# Side-chain replacements in a minibinder against a bacterial glycosyl transferase family 28 protein

Target sequence: MIFVTVGNHYQGFDRLLKKVDEIAPRLTDDIVVQKGYSEYCPQHTRYFDFVPMDEAVEFIKKSNLVISHAGIGTIILCKEHGKPLIIFPRRKKFGEHGTDHQMEIAKALEDRKEAHIHVIYEETRLEEKIKEILKDKGRYVSLGNEGRSNLIGIIKTFIEK

Starting binder sequence: MDELKKAALKFIDIFKEEAEKDDDGGSGFSEEAEKEFDKQIDILFNQEIFVEALFPPYGPYFPKNFSPNDPDDREEFSDLAEVLFYDVYRDLQ

In silico complex, binder last:
Amino acid sequence: MIFVTVGNHYQGFDRLLKKVDEIAPRLTDDIVVQKGYSEYCPQHTRYFDFVPMDEAVEFIKKSNLVISHAGIGTIILCKEHGKPLIIFPRRKKFGEHGTDHQMEIAKALEDRKEAHIHVIYEETRLEEKIKEILKDKGRYVSLGNEGRSNLIGIIKTFIEK
Amino acid sequence: MDELKKAALKFIDIFKEEAEKDDDGGSGFSEEAEKEFDKQIDILFNQEIFVEALFPPYGPYFPKNFSPNDPDDREEFSDLAEVLFYDVYRDLQ
């Protein structure tokens, strides 16, 4: 399963949704789309607007690939569950975000060169990247949460006192 | 740190409520839970406590000038907080 998410931002991300819908008939994997506030309704994929956090996490856990806006929450969840991730940042010039904030996040991720995180800046690169990643899907492993567990451990200890 | 503990307990209650209400066909938080979530986000973001805790693993992903009055910064902080406190909730189950 491929999980596609645009996050909860109030401006739509139709540019990503339209490209995914165009590609979907050429893929054999099931595609599920979280479209948020976007106006475009996919014709070749299942979709929903929003779901509770526990359902969103289950979609990520069940996925072989996640395709996402450059949202910090989704990036963290994919790292935790060892899921390959394609990041496609929202742009101010297309009315997708109030700033180019997601471009900063995408560039930082690209500069870190993490093996499971792939950044594209043009939707025309999406189909090629999907096919490249799916050829290697047996090589992705969970990265664990050792660094993250320190922060969560601090919070849990604080709550329990 | 009292505010972090209070916020964590509130988020845990919100996630418990959401799990119990799933019979409503996948609705998100109740209106009351959404208001409480937003209130706790405002408290944490204005006090910068959460940002300091995040710096070692997530600092490179945040813009330098996070502001509680910038809707984009608040949105990113809220998304991160939801993930982290959901993980705390799950670990306590």

The target is a bacterial glycosyl transferase family 28 C-terminal domain-containing protein, possibly a single domain of it. Its site offers hydrophobic surfaces around M53 and V57, around I72 and I76, and along a helix bearing L151, I152, I155, F158 and I159. Polar target residues, including H9, D54, E80, H101 and K156, border these patches. The 93-residue minibinder initially engages them mainly through helix 4, supported by helices 1 and 3.

All structures and outcomes here are computed rather than measured, so every effect on binding is a prediction.

## Trial 1: E18R/F66L/D72H

In the starting binder, E18 rests against target P52, F66 grazes target H101, and D72 hydrogen bonds to target H97 and T99. With E18R/F66L/D72H, the modelled interaction gets weaker, and the starting design is retained. No reliable bound arrangement emerges, so contacts cannot explain the loss.

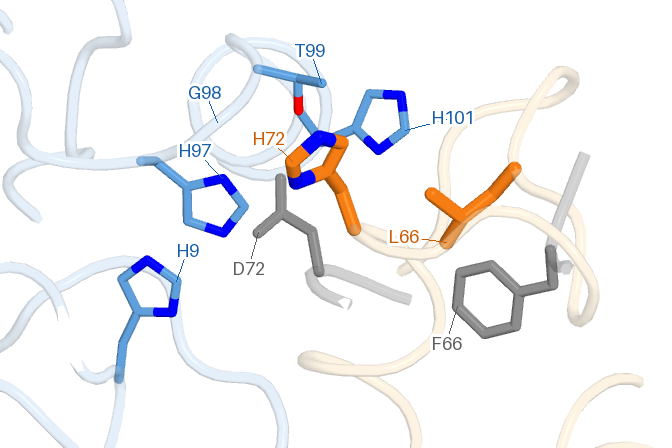
D72H and F66L near target H97, T99 and H101, with old side chains gray, new ones orange and target residues blue. The close-ups each come from a single predicted structure, whose polar contacts are dashed; only those that persist from model to model count as bonds in the text.

## Trial 2: E76Q

E76Q neutralizes a helix 4 side chain that lies against target I72 and hydrogen bonds to its backbone. The modelled interaction strengthens, and the replacement is carried forward. Q76 preserves both contacts and adds target I105, while binder Y61 gains target I75. An amide probably suits this greasy setting because it can hydrogen bond without the cost of burying a charge.

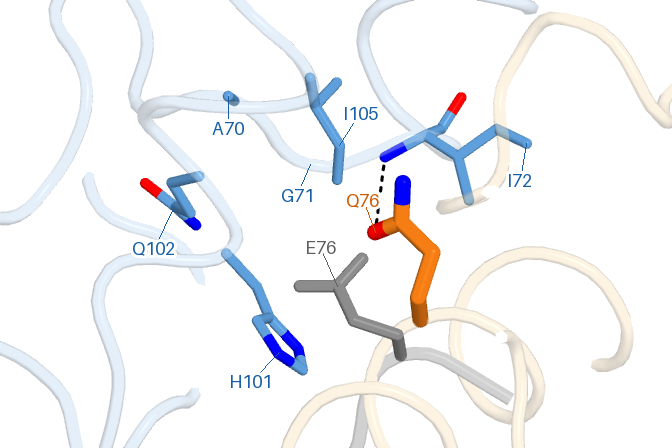
E76Q beside target A70, I72 and I105.

## Trial 3: D22G/P57E

D22G/P57E changes a loop aspartate with no lasting target contact and a helix 3 proline touching target G147. The result is a stronger modelled interaction, and both replacements stay. G22 remains unengaged, whereas E57 hydrogen bonds to target S149; some polar contacts disappear elsewhere. The new bond, or removing a helical proline, may help, although neither replacement is tested alone.

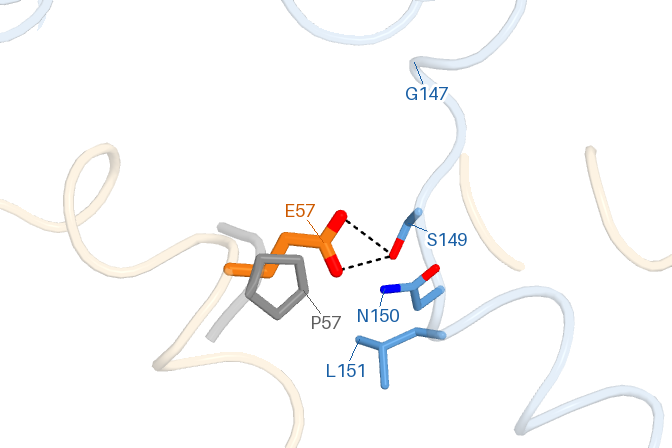
P57E near target G147, S149 and N150.

## Trial 4: P63S/E75D

Binder loop residue P63 touches target E104 and I105, and helix 4 residue E75 hydrogen bonds to target H9 and H97. P63S/E75D leaves the modelled interaction about the same and is not adopted. S63 hydrogen bonds to target H101 and E104, but the shorter D75 keeps only its bond to target H9. Gains and losses may cancel.

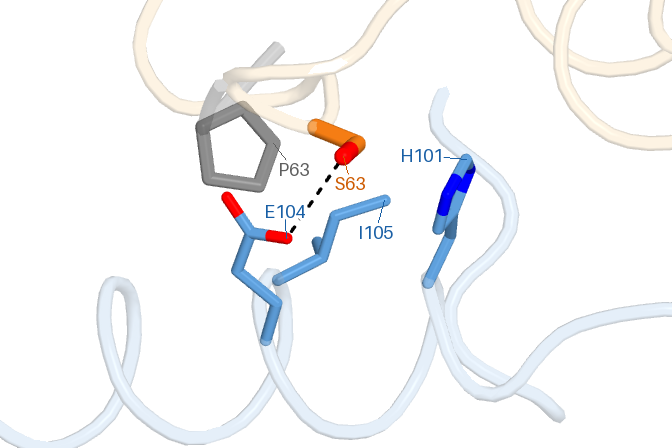
P63S with target H101, E104 and I105.

## Trial 5: D24R/P63S/E82R

D24R/P63S/E82R alters the same proline, the unengaged loop residue D24, and E82, which meets target M53 from helix 4. The modelled interaction gets stronger, making this the best design so far. R24 contacts target P52 and forms a salt bridge with target D54, R82 retains target M53, and S63 only brushes target H101. Binder I49 and F50 also gain hydrophobic contacts. Positive charge near target D54 plausibly helps, but individual contributions are unresolved.

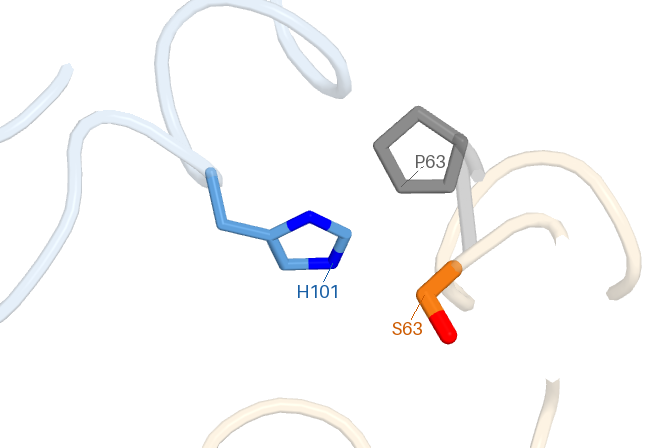
P63S near target H101, with the old binder superimposed on the new pose.

## Trial 6: L4Y/R24K/E75A/D87A

Binder L4 touches target F158, R24 pairs with target D54, E75 bonds to target H9 and H97, and D87 sits against target I152 near the like-charged target E80. L4Y/R24K/E75A/D87A weakens the modelled interaction and is discarded. Y4 and A87 keep their hydrophobic neighbors, but K24 disengages and the A75 side chain cannot hydrogen bond. These losses may outweigh any relief of repulsion at position 87.

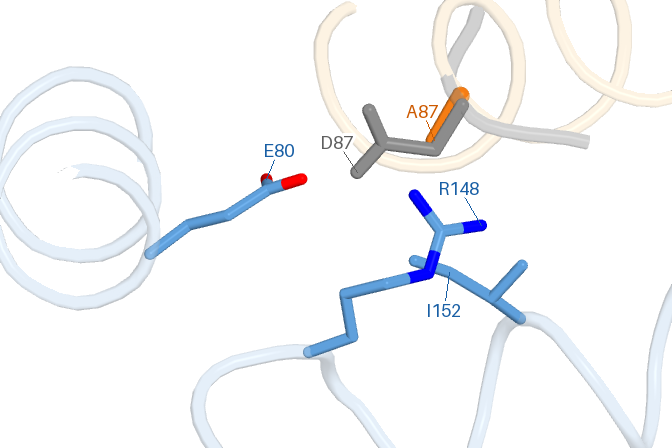
D87A among target E80, R148 and I152.

## Trial 7: D79W

D79W puts tryptophan in place of a helix 4 aspartate that lightly contacts target I72 and G73. The modelled interaction becomes much weaker, so D79 stays. W79 reaches target N8, but binder Q76 and E57 lose their bonds to the backbones of target I72 and N150, respectively. The large ring probably prevents the binder from seating closely.

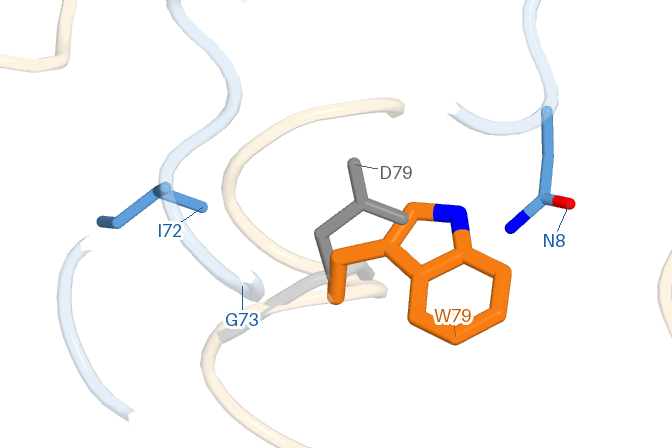
D79W with target N8, I72 and G73.

## Trial 8: G26P/S27L/L84I/R90K

In a binder loop, G26 shares a backbone hydrogen bond with target V51, and S27 skims target F50 to P52. On helix 4, L84 contacts target I76, L151, I152 and I155, while R90 has no stable partner. G26P/S27L/L84I/R90K yields a stronger modelled interaction, and all four are kept.

P26 now lies against target N8 and F50, L27 is unengaged, I84 retains target L151 and I152, and K90 forms a salt bridge with target D54. Binder D79 gains a bond to the backbone of target G73. Helix 4 may sit better, though no single replacement can be credited.

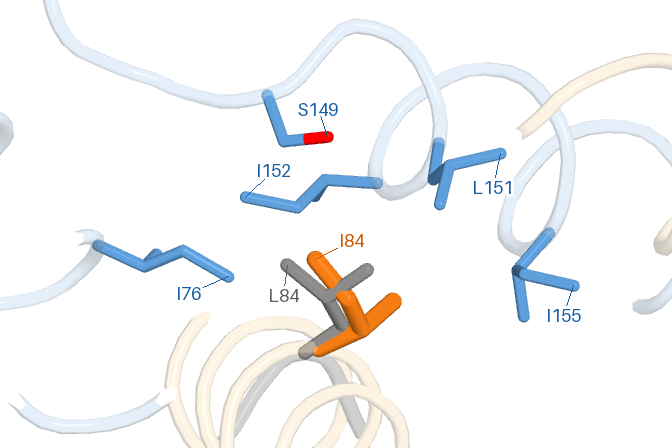
L84I among target I76, L151, I152 and I155.

## Trial 9: Y86W/L92R

Y86W/L92R concerns helix 4, where Y86 covers target M53, D54 and V57, hydrogen bonding to that aspartate, and L92 just reaches target I159. The modelled interaction is essentially unchanged, and the best design so far stands. W86 reproduces the tyrosine's contacts and R92 remains peripheral, suggesting that another aromatic hydrogen bond donor can serve at position 86.

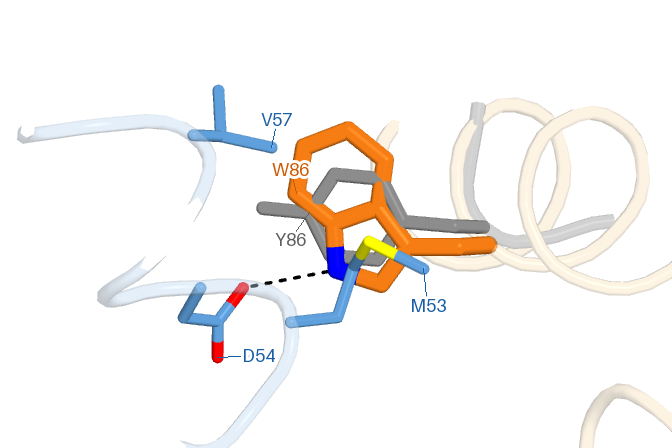
Y86W against target M53, D54 and V57.

## Trial 10: L4K/K5M/Y61W/D87H

On helix 1, L4 touches target I155 and F158, and K5 contacts target I159 and K161. Helix 3 residue Y61 nestles among target I72, I75, I105 and L109, while D87 neighbors target E80 and I152. Under L4K/K5M/Y61W/D87H, the modelled interaction weakens sharply, and none is retained.

The binder shifts: K4 and M5 largely disengage, W61 lies against target E104, I105 and A108, and H87 bonds to target E80. Disturbed hydrophobic anchoring at positions 4 and 61 is a plausible cause.

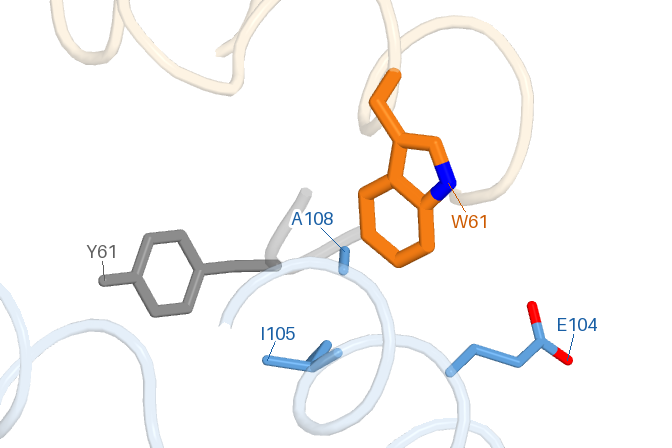
Y61W near target E104, I105 and A108, with the old binder superimposed on the new pose.

## Trial 11: A53L/D91E

A53L/D91E enlarges a helix 3 alanine grazing target L151 and I154, and a helix 4 aspartate forming salt bridges with target R148 and K156. A much weaker modelled interaction follows, and the pair is dropped. L53 makes fuller contact with its neighbors, but binder I49 and F50 lose hydrophobic contacts, and E91 bridges only to target K156. Crowding, altered charge geometry or both could be responsible.

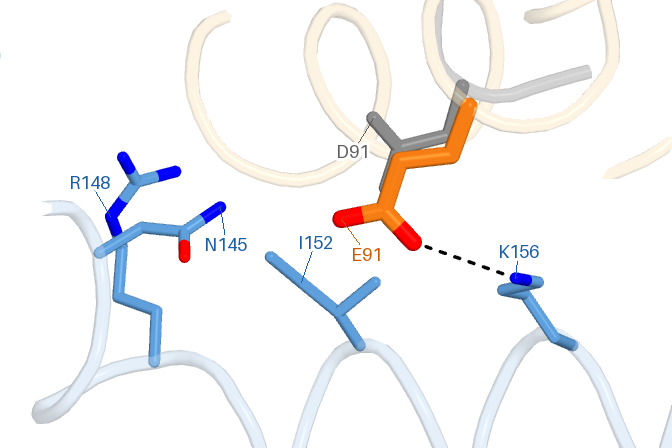
D91E near target R148, I152 and K156.

## Trial 12: E57R/F62V

Binder E57 hydrogen bonds to target S149 and the backbone of target N150, while loop residue F62 brushes target H101. E57R/F62V greatly weakens the modelled interaction and is set aside. R57 finds no lasting partner, binder Y58 loses target S149, and V62 only skims target I72. Arginine cannot replace glutamate as a hydrogen bond acceptor, which likely contributes.

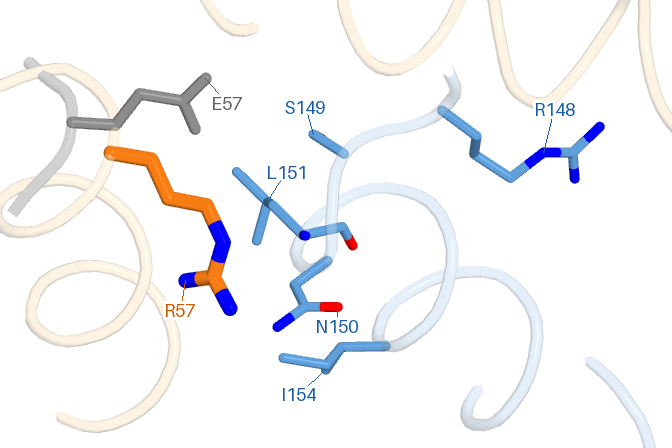
E57R beside target R148, S149 and N150.

## Trial 13: D42E/L80F/D91E

D42E/L80F/D91E changes unengaged D42 on helix 2, L80 against target I72 and L151, and again the aspartate paired with target R148 and K156. The modelled interaction is far weaker, leaving the best design so far in place. E42 stays unengaged, F80 adds target I76, and E91 keeps both salt bridges this time. Binder F50 and L54 lose hydrophobic contacts, so the phenyl ring may displace helix 3, although D91E could also contribute.

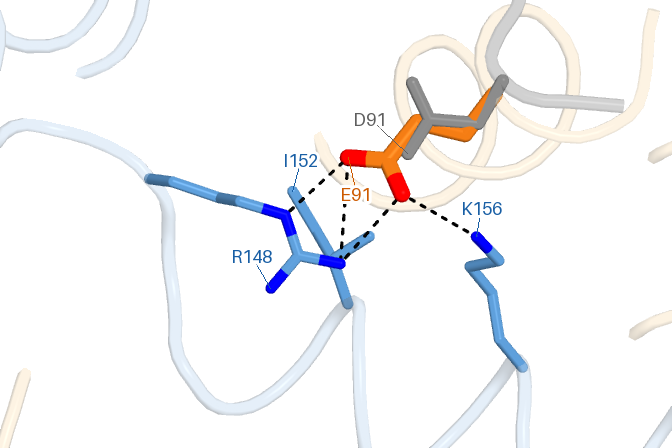
D91E with target R148, I152 and K156.

## Trial 14: A8M/Y86W

Helix 1 residue A8 touches target I159, and Y86 covers target M53, D54 and V57. With A8M/Y86W, the modelled interaction gets much weaker, and neither is kept. M8 contacts target I155 and F158 instead, W86 lacks the bond to target D54, and binder E57 loses its hydrogen bonds. Since Y86W is tolerated in trial 9, extra bulk at position 8 is the likelier cause.

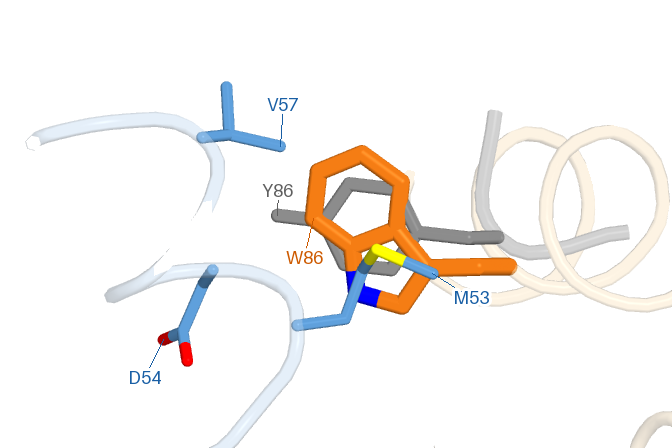
Y86W beside target M53, D54 and V57.

## Trial 15: V83M/D91E

V83M/D91E lengthens two helix 4 residues: V83, seated against target G73, I76 and L77, and D91, paired with target R148 and K156. This makes the modelled interaction far weaker, and both are rejected. M83 additionally reaches target R148, E91 loses that salt bridge, and binder E57 loses its bonds. Methionine may overfill the space, but D91E is common to three large losses and remains a suspect.

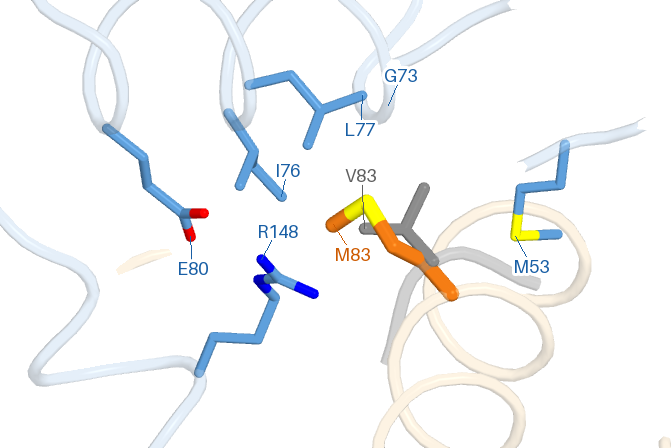
V83M among target G73, I76, L77 and R148.

## Trial 16: D87K/L92R

Binder D87 touches target I152 close to target E80, and L92 grazes target I159. After D87K/L92R, the modelled interaction is weaker, so the best design so far is unchanged. K87 forms a salt bridge with target E80 and R92 stays marginal, but binder K90 loses target D54 and binder L54 loses target L151. The new charge pair apparently fails to repay these losses.

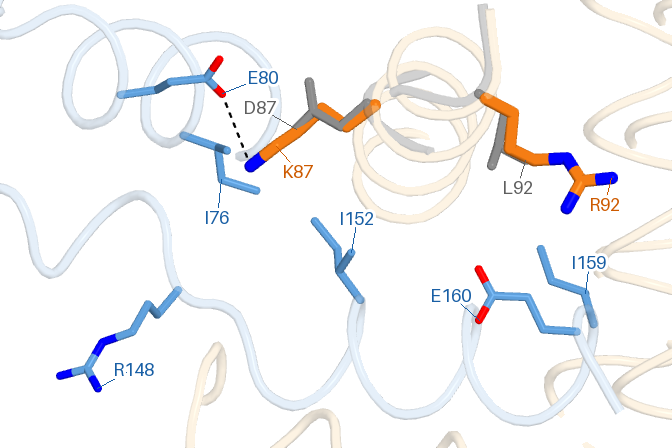
D87K and L92R near target E80, I152 and I159.

## Trial 17: P26L/Y58M/S63A/D79Y

Binder P26 touches target N8 and F50; Y58 contacts target I72, I76, S149 and L151; S63 skims target H101; and D79 bonds to the backbone of target G73. P26L/Y58M/S63A/D79Y produces a much weaker modelled interaction and is not carried forward. The binder cannot be placed reliably, leaving no contacts to interpret, though an aromatic residue at position 79 is also unfavorable in trial 7.

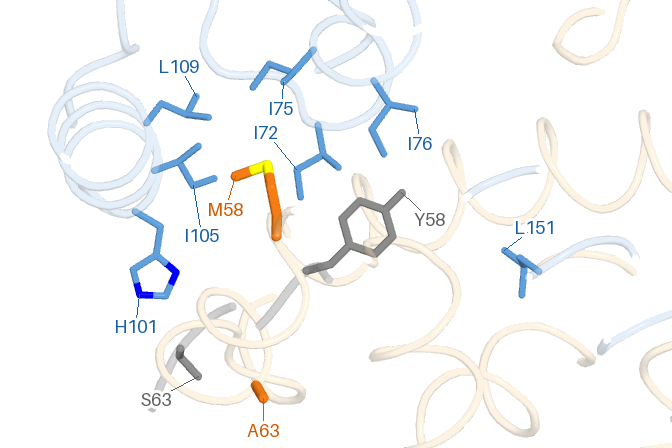
Y58M and S63A near target I72, I76, H101 and L151.

## Trial 18: D23N/Y86I

D23N/Y86I replaces a loop aspartate touching target P52 and the tyrosine spanning target M53, D54 and V57. The modelled interaction weakens greatly, and both are discarded. N23 disengages, and I86 retains only target M53. Isoleucine probably lacks the reach and hydrogen bonding that tyrosine and tryptophan can offer, although D23N may share responsibility.

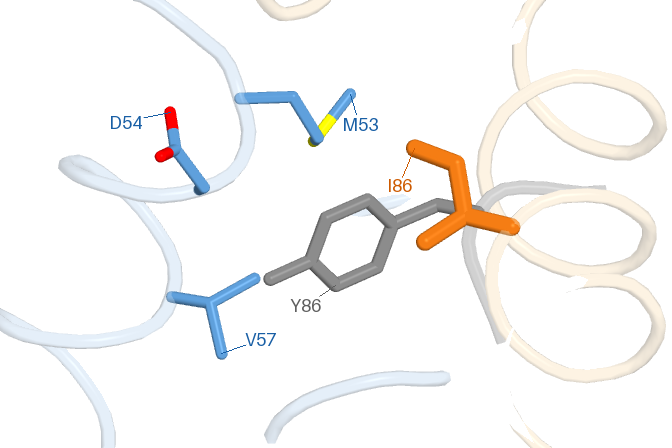
Y86I with target M53, D54 and V57.

## The final design and what the target favors

The best design overall comes from trial 8 and carries D22G/D24R/G26P/S27L/P57E/P63S/E76Q/E82R/L84I/R90K. Its modelled interaction is much stronger than that of the starting binder, and its interface is confidently predicted.

Final binder sequence: MDELKKAALKFIDIFKEEAEKGDRGPLGFSEEAEKEFDKQIDILFNQEIFVEALFPEYGPYFSKNFSPNDPDDREQFSDLARVIFYDVYKDLQ

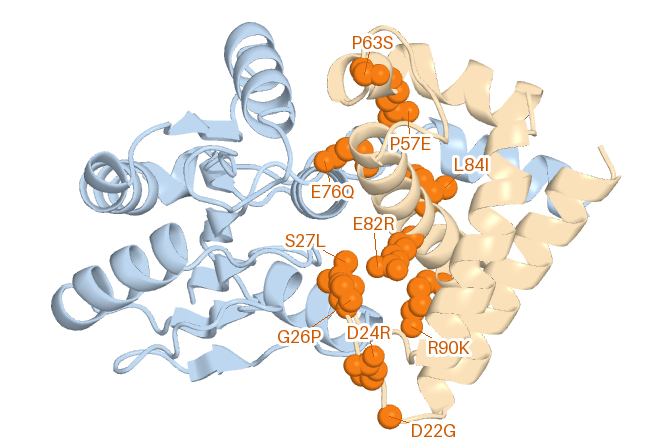
The final complex, with the target pale blue, the binder pale orange and side chains that differ from the start as orange spheres.

The predictions favor a closely fitted hydrophobic center. Binder L80, V83, I84, F85 and V88 on helix 4, with F50, L54, Y58 and Y61 on helix 3, cover the surfaces around target I72 and L151. Binder L4 and a small residue at position 8 extend this cover to target F158 and I159. Position 86 appears to need an aromatic hydrogen bond donor facing target M53, D54 and V57.

Among polar contacts, the clearest preference is for neutral glutamine over glutamate at position 76, the only gain traced to a single replacement. The favored design also places E57 at target S149 and N150, D72 at target T99, E75 at target H9 and H97, compact D79 at target G73, K90 at target D54, and D91 at target R148 and K156.

The predictions argue against a bulky aromatic at position 79. Less certainly, because these replacements come in combinations, they disfavor enlarging positions 8, 53, 61, 80, 83 and 91, or reversing the charge at 57 or 87. On this target, a new local contact often comes at the expense of established ones elsewhere.